Good morning. Picture a protein surface that refuses to be one thing: exposed strands carry aromatic rings and greasy side chains, positive and negative charges sit right between them, and a flexible tail lies alongside. A binder has to cover the greasy parts without stranding a charge, and satisfy the charges without giving up packing. How do you choose side chains for that?

The surface belongs to a single-stranded DNA-binding protein from Actinomycetes, and the sequence here may be only one domain of it. Nobody has measured any binding: every structure and every effect I describe comes out of a structure prediction model.

Here is the target: MSNPFNNGTIVGNAAREPKIFEHANGGATVKLNVYARNTFKNKSTGKVESEIVELTGYVADAKNLGVFGCIGAGDRVAVSYSLKTDNYTDKDGNKHYPLVARIDTVQLIDSKKESEARAARRENSADNAAANDSEEVPF

And here is the starting binder, a small helical protein: GGGGSKSKYTLKQSADALSASADYLKAMPDDDEGLNYRELMLKEYESDLNNGDFQNVSPAELAKRKAFIAFIKRWIARTKAKIAAQ

Co-folded model of the target and the binder:
Amino acid sequence: MSNPFNNGTIVGNAAREPKIFEHANGGATVKLNVYARNTFKNKSTGKVESEIVELTGYVADAKNLGVFGCIGAGDRVAVSYSLKTDNYTDKDGNKHYPLVARIDTVQLIDSKKESEARAARRENSADNAAANDSEEVPF
Amino acid sequence: GGGGSKSKYTLKQSADALSASADYLKAMPDDDEGLNYRELMLKEYESDLNNGDFQNVSPAELAKRKAFIAFIKRWIARTKAKIAAQ
Repeated sequence: MSNPFNNGTIVGNAAREPKIFEHANGGATVKLNVYARNTFKNKSTGKVESEIVELTGYVADAKNLGVFGCIGAGDRVAVSYSLKTDNYTDKDGNKHYPLVARIDTVQLIDSKKESEARAARRENSADNAAANDSEEVPF
Repeated sequence: GGGGSKSKYTLKQSADALSASADYLKAMPDDDEGLNYRELMLKEYESDLNNGDFQNVSPAELAKRKAFIAFIKRWIARTKAKIAAQ
């Protein structure tokens, strides 16, 4: 636990590869979206639903992403974070003080074996699905 | 004009990243949980277009993202039909 006065943990599935926003100084801001399940049922649907939670990280060198370079869509992650205020002034001159969840650490929960098995199945499926695959992606 | 100097940033997205998202979309279960996740994925990719994070992407990249959004919508409709048939 990195800060006993300001910390939280979220566990869920990475929605996609983290978004990388390179800065002129060579660093980057990382945006990681996690699908996090609620513990309660939605009264209207009777179902437990998930939410998208955006977490923000920073790397000093955009060419060395560390763990962020290892995260793919659907990977299970455990993220420790701190709540921070990320002040900015918009184009109209209005000041904003948004609350952001700043990533302290990320741990992949999925075994490397499971991630590699998923990748291997995709490769084998492409090799074996030579004809008439109705679920072809558009790109 | 106006607003002062800012660090330039570039949203990077590879074809492999969209392919990985498509694989995840397909792998979600065909039940209420998978429907919820597919709908969250749709919101995220639509948000990319609406928030202007892709101001400097090529027209070809923009077209790929719009096509992927349509693909997610088809998978959502398919999921709903499968749930209704159960």

In the starting model, the binder's first strand and nearby loops lie along the target's K19, F21 and E22. Helix 2 crosses the target's R16, Y35 and S50, and helix 3 meets the tail around E135, P138 and F139. We change this design step by step, always working from the best version so far, which I call the baseline.

The first mutant carries Y37K and F68V. On helix 2, Y37 packs on the target's Y35 and S50; on helix 3, F68 packs on F139 in the tail. Engineered into the baseline, the Y37K and F68V pair is predicted to roughly preserve binding, so the baseline stays put. K37 still lies against Y35, now with a backbone hydrogen bond to it, and V68 still reaches F139. Keeping those main neighbors may be why little changes.

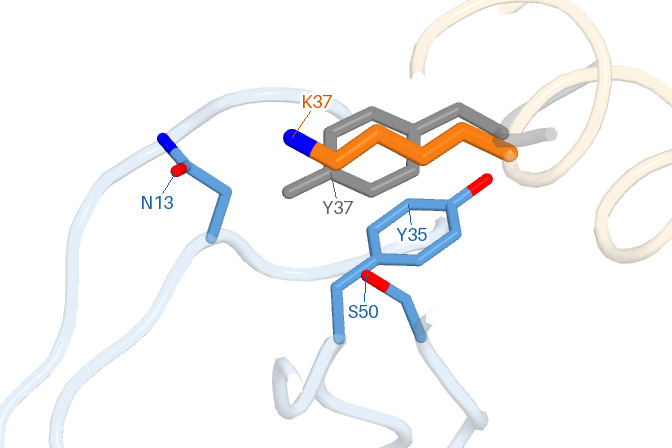
Y37K on the binder, with the old side chain in gray, the new one in orange and the target's N13, Y35 and S50 in blue. Dashes in these pictures mark polar contacts in a single prediction; the discussion ignores those that don't recur across predictions.

Next, a single substitution, E44M, also on helix 2. E44 forms a salt bridge with the target's R16 and a hydrogen bond with N33. The E44M change helps predicted binding, and by a large margin, so M44 joins the baseline. The methionine packs across A15, R16, N33 and I52. A likely reason is that a long, nonpolar side chain can use the greasy part of this patch, which a charged one cannot do well. The binder's D48 still offers R16 a negative partner.

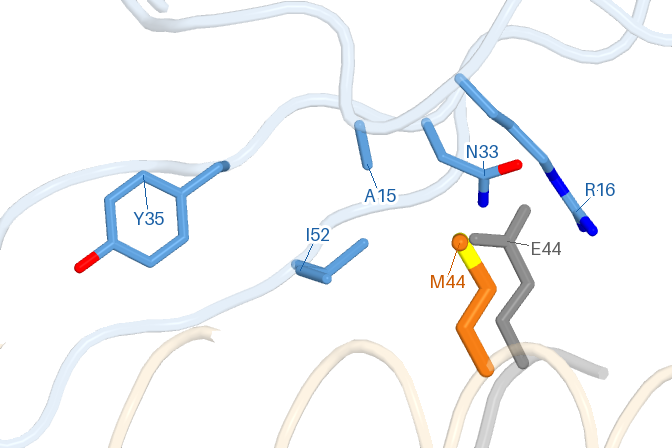
E44M on the binder, beside the target's A15, R16, N33, Y35 and I52.

Now S5L and K12R together. S5, in the loop before the first strand, has no steady contact with the target. K12, on that strand, pairs backbone to backbone with the target's I20 and packs on E22. Upon S5L and K12R, the complex is predicted to form more readily, a plain gain, and both substitutions are carried forward. L5 packs on F21 and T29. R12 keeps the backbone pairing, forms a salt bridge with E22, and hydrogen-bonds to the backbone of A62. Both new contacts make chemical sense, but the pair arrives together, so we can't divide the credit.

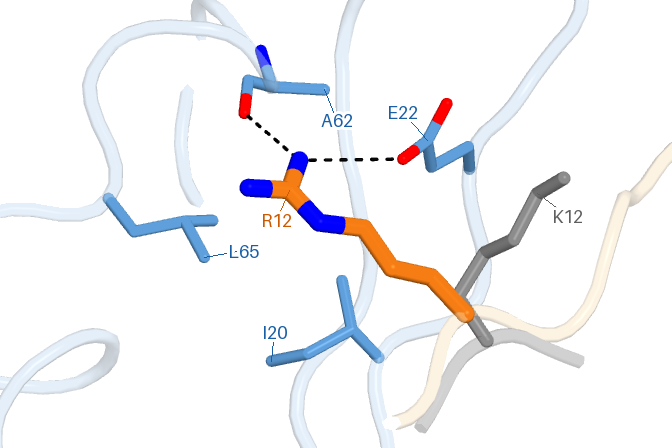
K12R on the binder, beside the target's I20, E22, A62 and L65.

The next mutant pairs Y37W with F71L. In the current baseline, Y37 hydrogen-bonds to the backbone of the target's A15 and packs on Y35 and I52, while F71, on helix 3, packs on P138. Here is the model's call for Y37W with F71L: binding is far down, and the baseline stands. W37 packs on N13, A15 and Y35, L71 shifts to V137, and L5 loses its hold on F21 and T29. Tryptophan's bulk may sit poorly here, though F71L could share the blame.

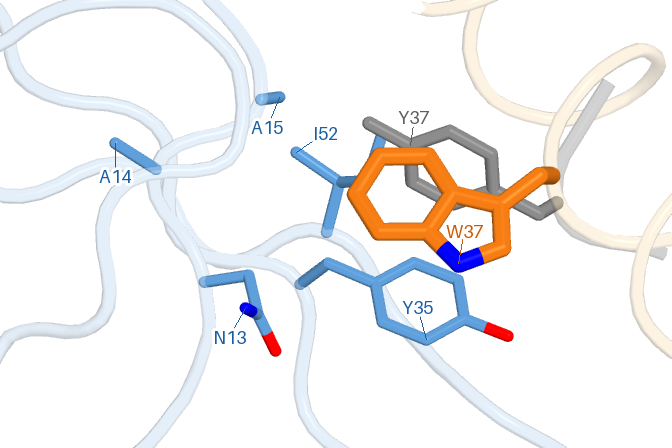
Y37W on the binder, beside the target's N13, A14, A15, Y35 and I52.

Then A17R with D53N. The binder's A17, on helix 1, packs on the target's E17. D53, in a loop, forms a salt bridge with K19 and packs on F21. Engineered into the baseline, A17R and D53N together are predicted to loosen binding severely, so neither is kept. The whole pose shifts. R17 ends up only grazing C70, I71 and G72, N53 finds no steady partner, and the first strand changes its backbone pairing. Asparagine has no charge to offer K19, which may contribute, but the pair leaves the cause open.

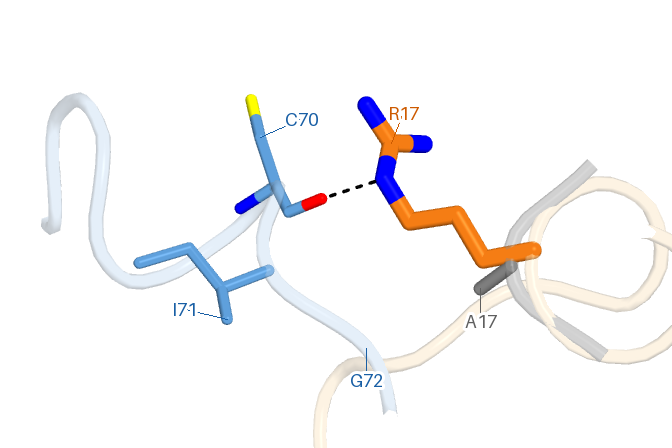
A17R, with the old binder laid onto the new pose, near the target's C70, I71 and G72.

M41N is a quieter spot on helix 2, where M41 makes only slight contact with the target's A15 and I52. The M41N change is neutral for predicted binding, or close to it, and the baseline keeps its methionine. N41 hydrogen-bonds to the backbone of A15 and to Y35, while neighboring Y37 gives up its own bond to A15. One polar contact may simply be replacing another.

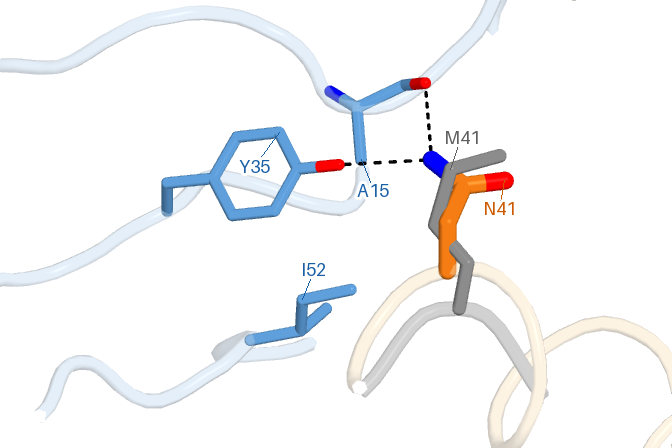
M41N on the binder, beside the target's A15, Y35 and I52.

Next come Y37I and D53Q. You've met both old residues: Y37 reaches A15, Y35 and I52, and D53 holds K19 and touches F21. Upon Y37I and D53Q, the complex is predicted to form less readily, so the baseline is unchanged. I37 keeps to Y35, with a backbone hydrogen bond as well as packing. Q53 hydrogen-bonds to K19 but no longer packs on F21. Losing the negative charge opposite a lysine is a plausible cost, but this mutant alone can't separate the two substitutions.

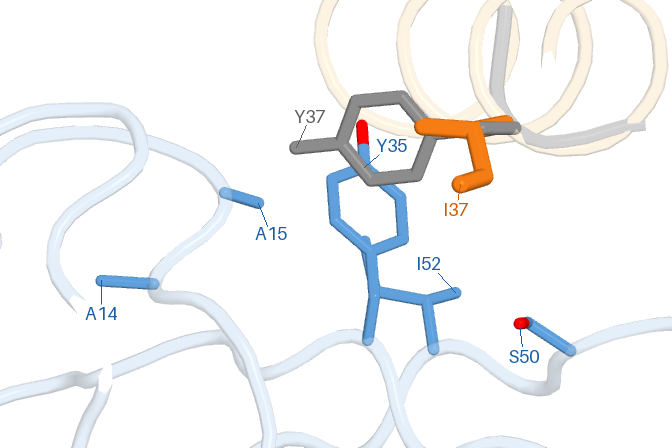
Y37I on the binder, beside the target's A14, A15, Y35, S50 and I52.

K8E comes with L18I. K8, in a loop, hovers loosely near the target's E22, H23 and A24; L18, on helix 1, packs on F139. Here is the predicted call for K8E with L18I: binding is about flat, and neither is adopted. E8 hovers just as loosely, and I18 still packs on F139. With position 8 held so weakly, its charge may matter little.

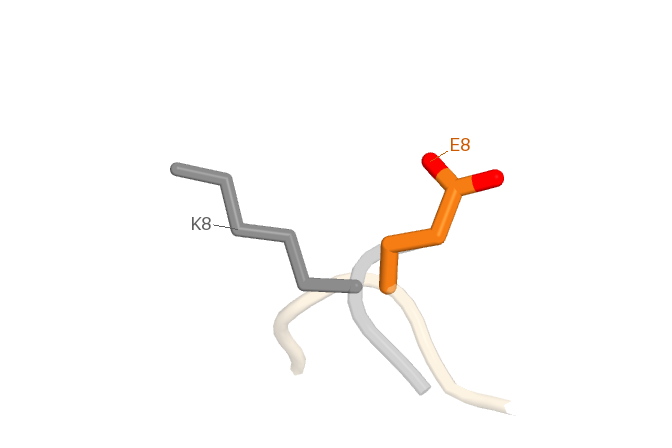
K8E on the binder, with no target residue close enough to be drawn.

Y45W swaps one aromatic for a larger one on helix 2, where Y45 packs on the target's R16. Engineered into the baseline, Y45W is predicted to loosen binding, so the tyrosine stays. W45 still packs on R16, and some contacts elsewhere come and go. Those contacts don't explain the loss.

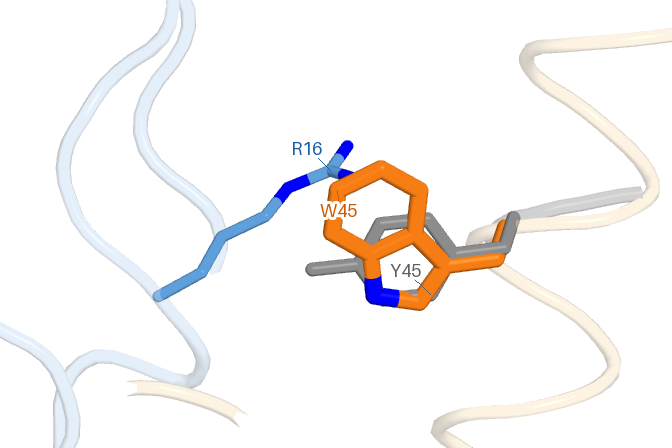
Y45W on the binder, beside the target's R16.

Now S14G and A17L, side by side where the first loop meets helix 1. S14 hydrogen-bonds to the target's E17 through both its backbone and its side chain, and the binder's A17 packs on that same glutamate. The S14G and A17L change hurts predicted binding badly, and the baseline holds. G14 has no steady contact, L17 still packs on E17, and L5 comes away from F21 and T29. Glycine has no side chain to hydrogen-bond with, a likely part of the cost, though A17L isn't cleared.

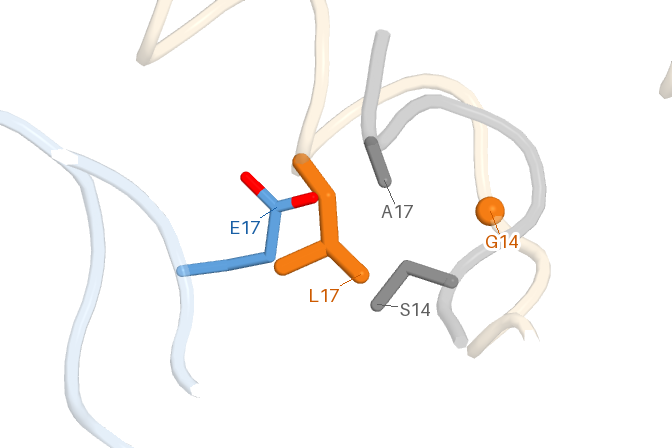
S14G and A17L on the binder, beside the target's E17.

A20I adds bulk on helix 1, where A20 only brushes the target's A73 and R122. Upon A20I, the complex is predicted to form less readily, and the alanine remains. The isoleucine brushes the same residues, while F71 and R74 even gain contacts with the tail. Nothing in the contacts accounts for the drop.

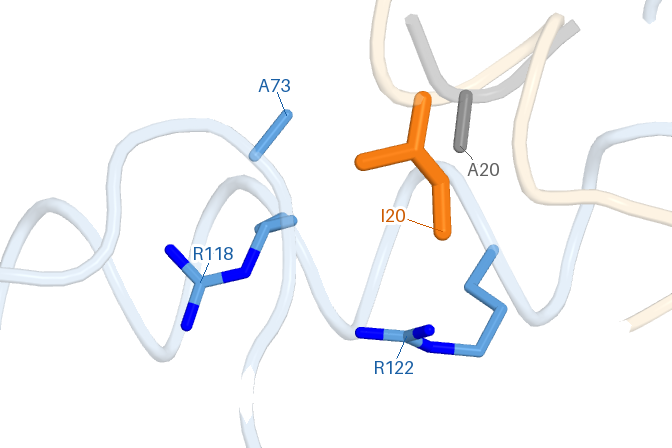
A20I on the binder, beside the target's A73, R118 and R122.

R12F revisits the first strand. R12 pairs with the backbone of I20, forms a salt bridge with E22, and hydrogen-bonds to the backbone of A62. Here is the model's call for R12F: binding is down, so the arginine stays. F12 has no steady contact with the target, and L5 loses F21 and T29. Phenylalanine carries no charge to answer E22, which fits the result.

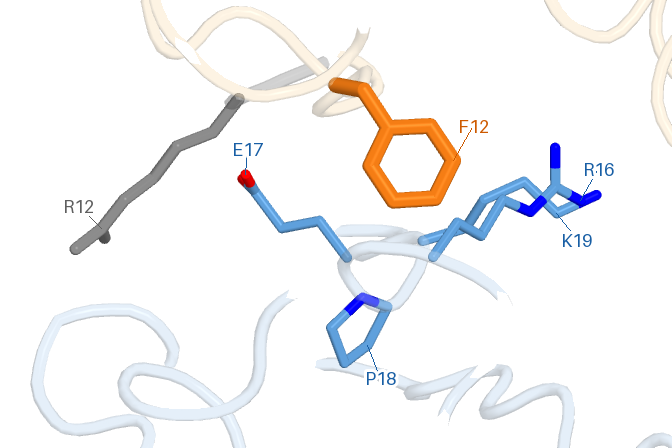
R12F, with the old binder laid onto the new pose, near the target's R16, E17, P18 and K19.

L18M tests the F139 contact on helix 1, where L18 packs. Engineered into the baseline, L18M is predicted to loosen binding, and the leucine stays. M18 still packs on F139, but L5 again loses F21 and T29. The local contact doesn't say why.

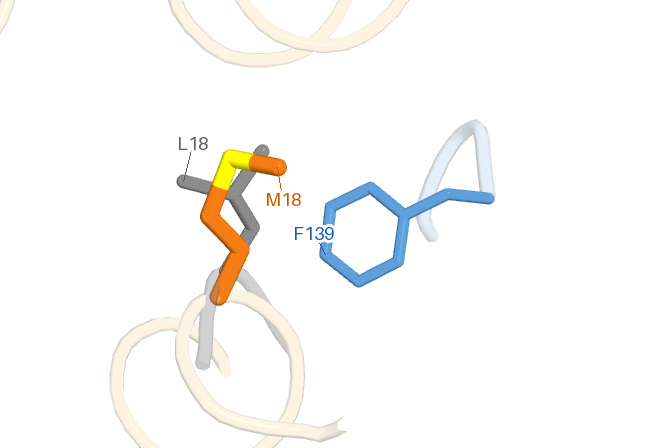
L18M on the binder, beside the target's F139.

Y24E travels with F68V. Y24, on helix 1, packs on the target's A73 and G74, and F68 packs on F139. The Y24E and F68V change hurts predicted binding severely, so neither enters the baseline. The model can't place this mutant reliably, so there are no new contacts to read. Putting a charge where an aromatic ring packs is a reasonable suspect. F68V was tolerated earlier, but in a different design and with a different partner, so that isn't proof.

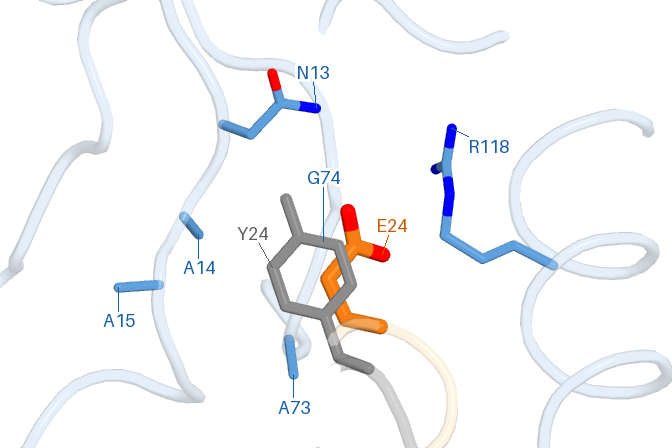
Y24E, laid onto the earlier design's pose, near the target's N13, A14, A15, A73, G74 and R118.

Y37I returns, this time alone. Y37 still has its hydrogen bond to the backbone of A15 and its packing on Y35 and I52. Upon Y37I, the complex is predicted to form about as readily, so the baseline doesn't move. I37 makes a backbone hydrogen bond to Y35 and packs on it, and the binder's Y24 now reaches A15 and Y35, which may compensate. Compare the earlier mutant with D53Q added: the predicted loss there follows the glutamine, at least when I37 is present.

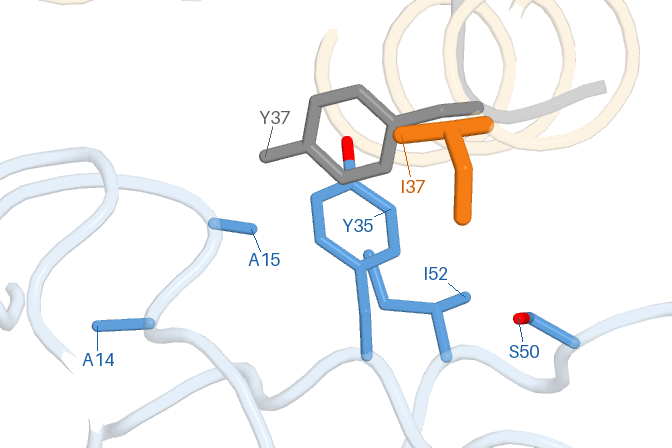
Y37I on its own, beside the target's A14, A15, Y35, S50 and I52.

Y37L starts from those same contacts to A15, Y35 and I52. The Y37L change helps predicted binding, a plain improvement, and L37 enters the baseline. The leucine packs on Y35 with a backbone hydrogen bond to it, and Y24 again reaches A15 and Y35. A nonpolar side chain suits that ring, but isoleucine makes much the same contacts, so they don't explain why leucine does better.

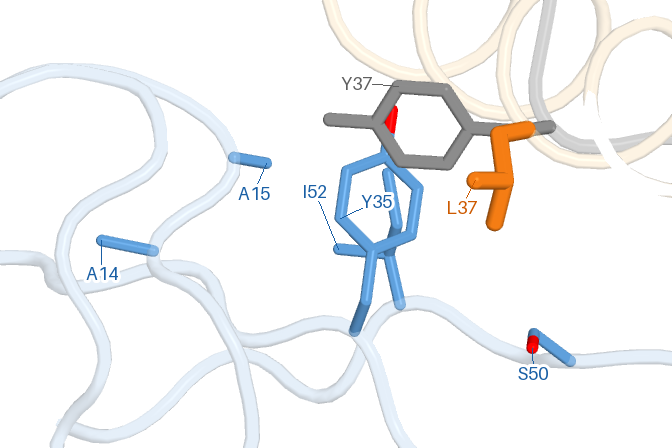
Y37L on the binder, beside the target's A14, A15, Y35, S50 and I52.

That last baseline is the overall best. It carries S5L, K12R, Y37L and E44M, and is predicted to bind far better than the start: GGGGLKSKYTLRQSADALSASADYLKAMPDDDEGLNLRELMLKMYESDLNNGDFQNVSPAELAKRKAFIAFIKRWIARTKAKIAAQ

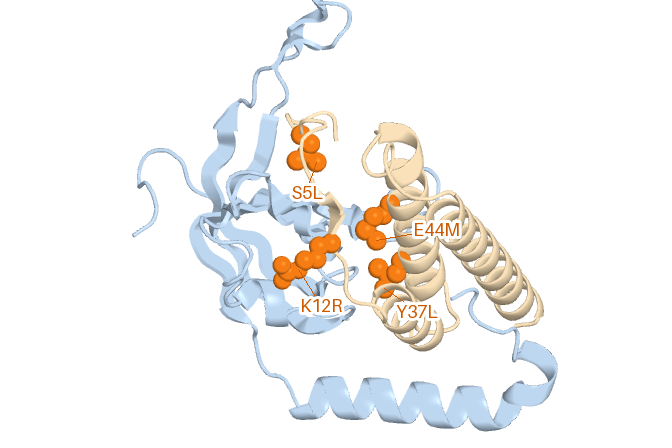
The whole final complex, with the target in pale blue, the binder in pale orange and the side chains that differ from the start as orange spheres.

So what does this target want from a binder, as far as the predictions go? On helix 2, they favor nonpolar side chains facing the strands: methionine at 44, over A15, N33 and I52, and leucine at 37, against Y35. Isoleucine at 37 is merely tolerated, and tryptophan is suspect. Keep tyrosine at 45 against R16.

Along the first strand, they favor arginine at 12, with its charge facing E22, and not phenylalanine. Leucine at 5 gives F21 a greasy partner, though its own contribution was never isolated. Keep aspartate at 53 opposite K19; glutamine looks costly there, and asparagine appeared only in a failing pair.

On helix 1, the predictions favor leucine at 18 over methionine, and a small alanine at 20. Be wary of changing S14, A17 or Y24: every mutant that touched them fell far, though always with a second substitution. The broad advice is to put nonpolar side chains over the greasy patches, keep charges where an opposite charge waits, and avoid adding bulk just because a contact looks slight.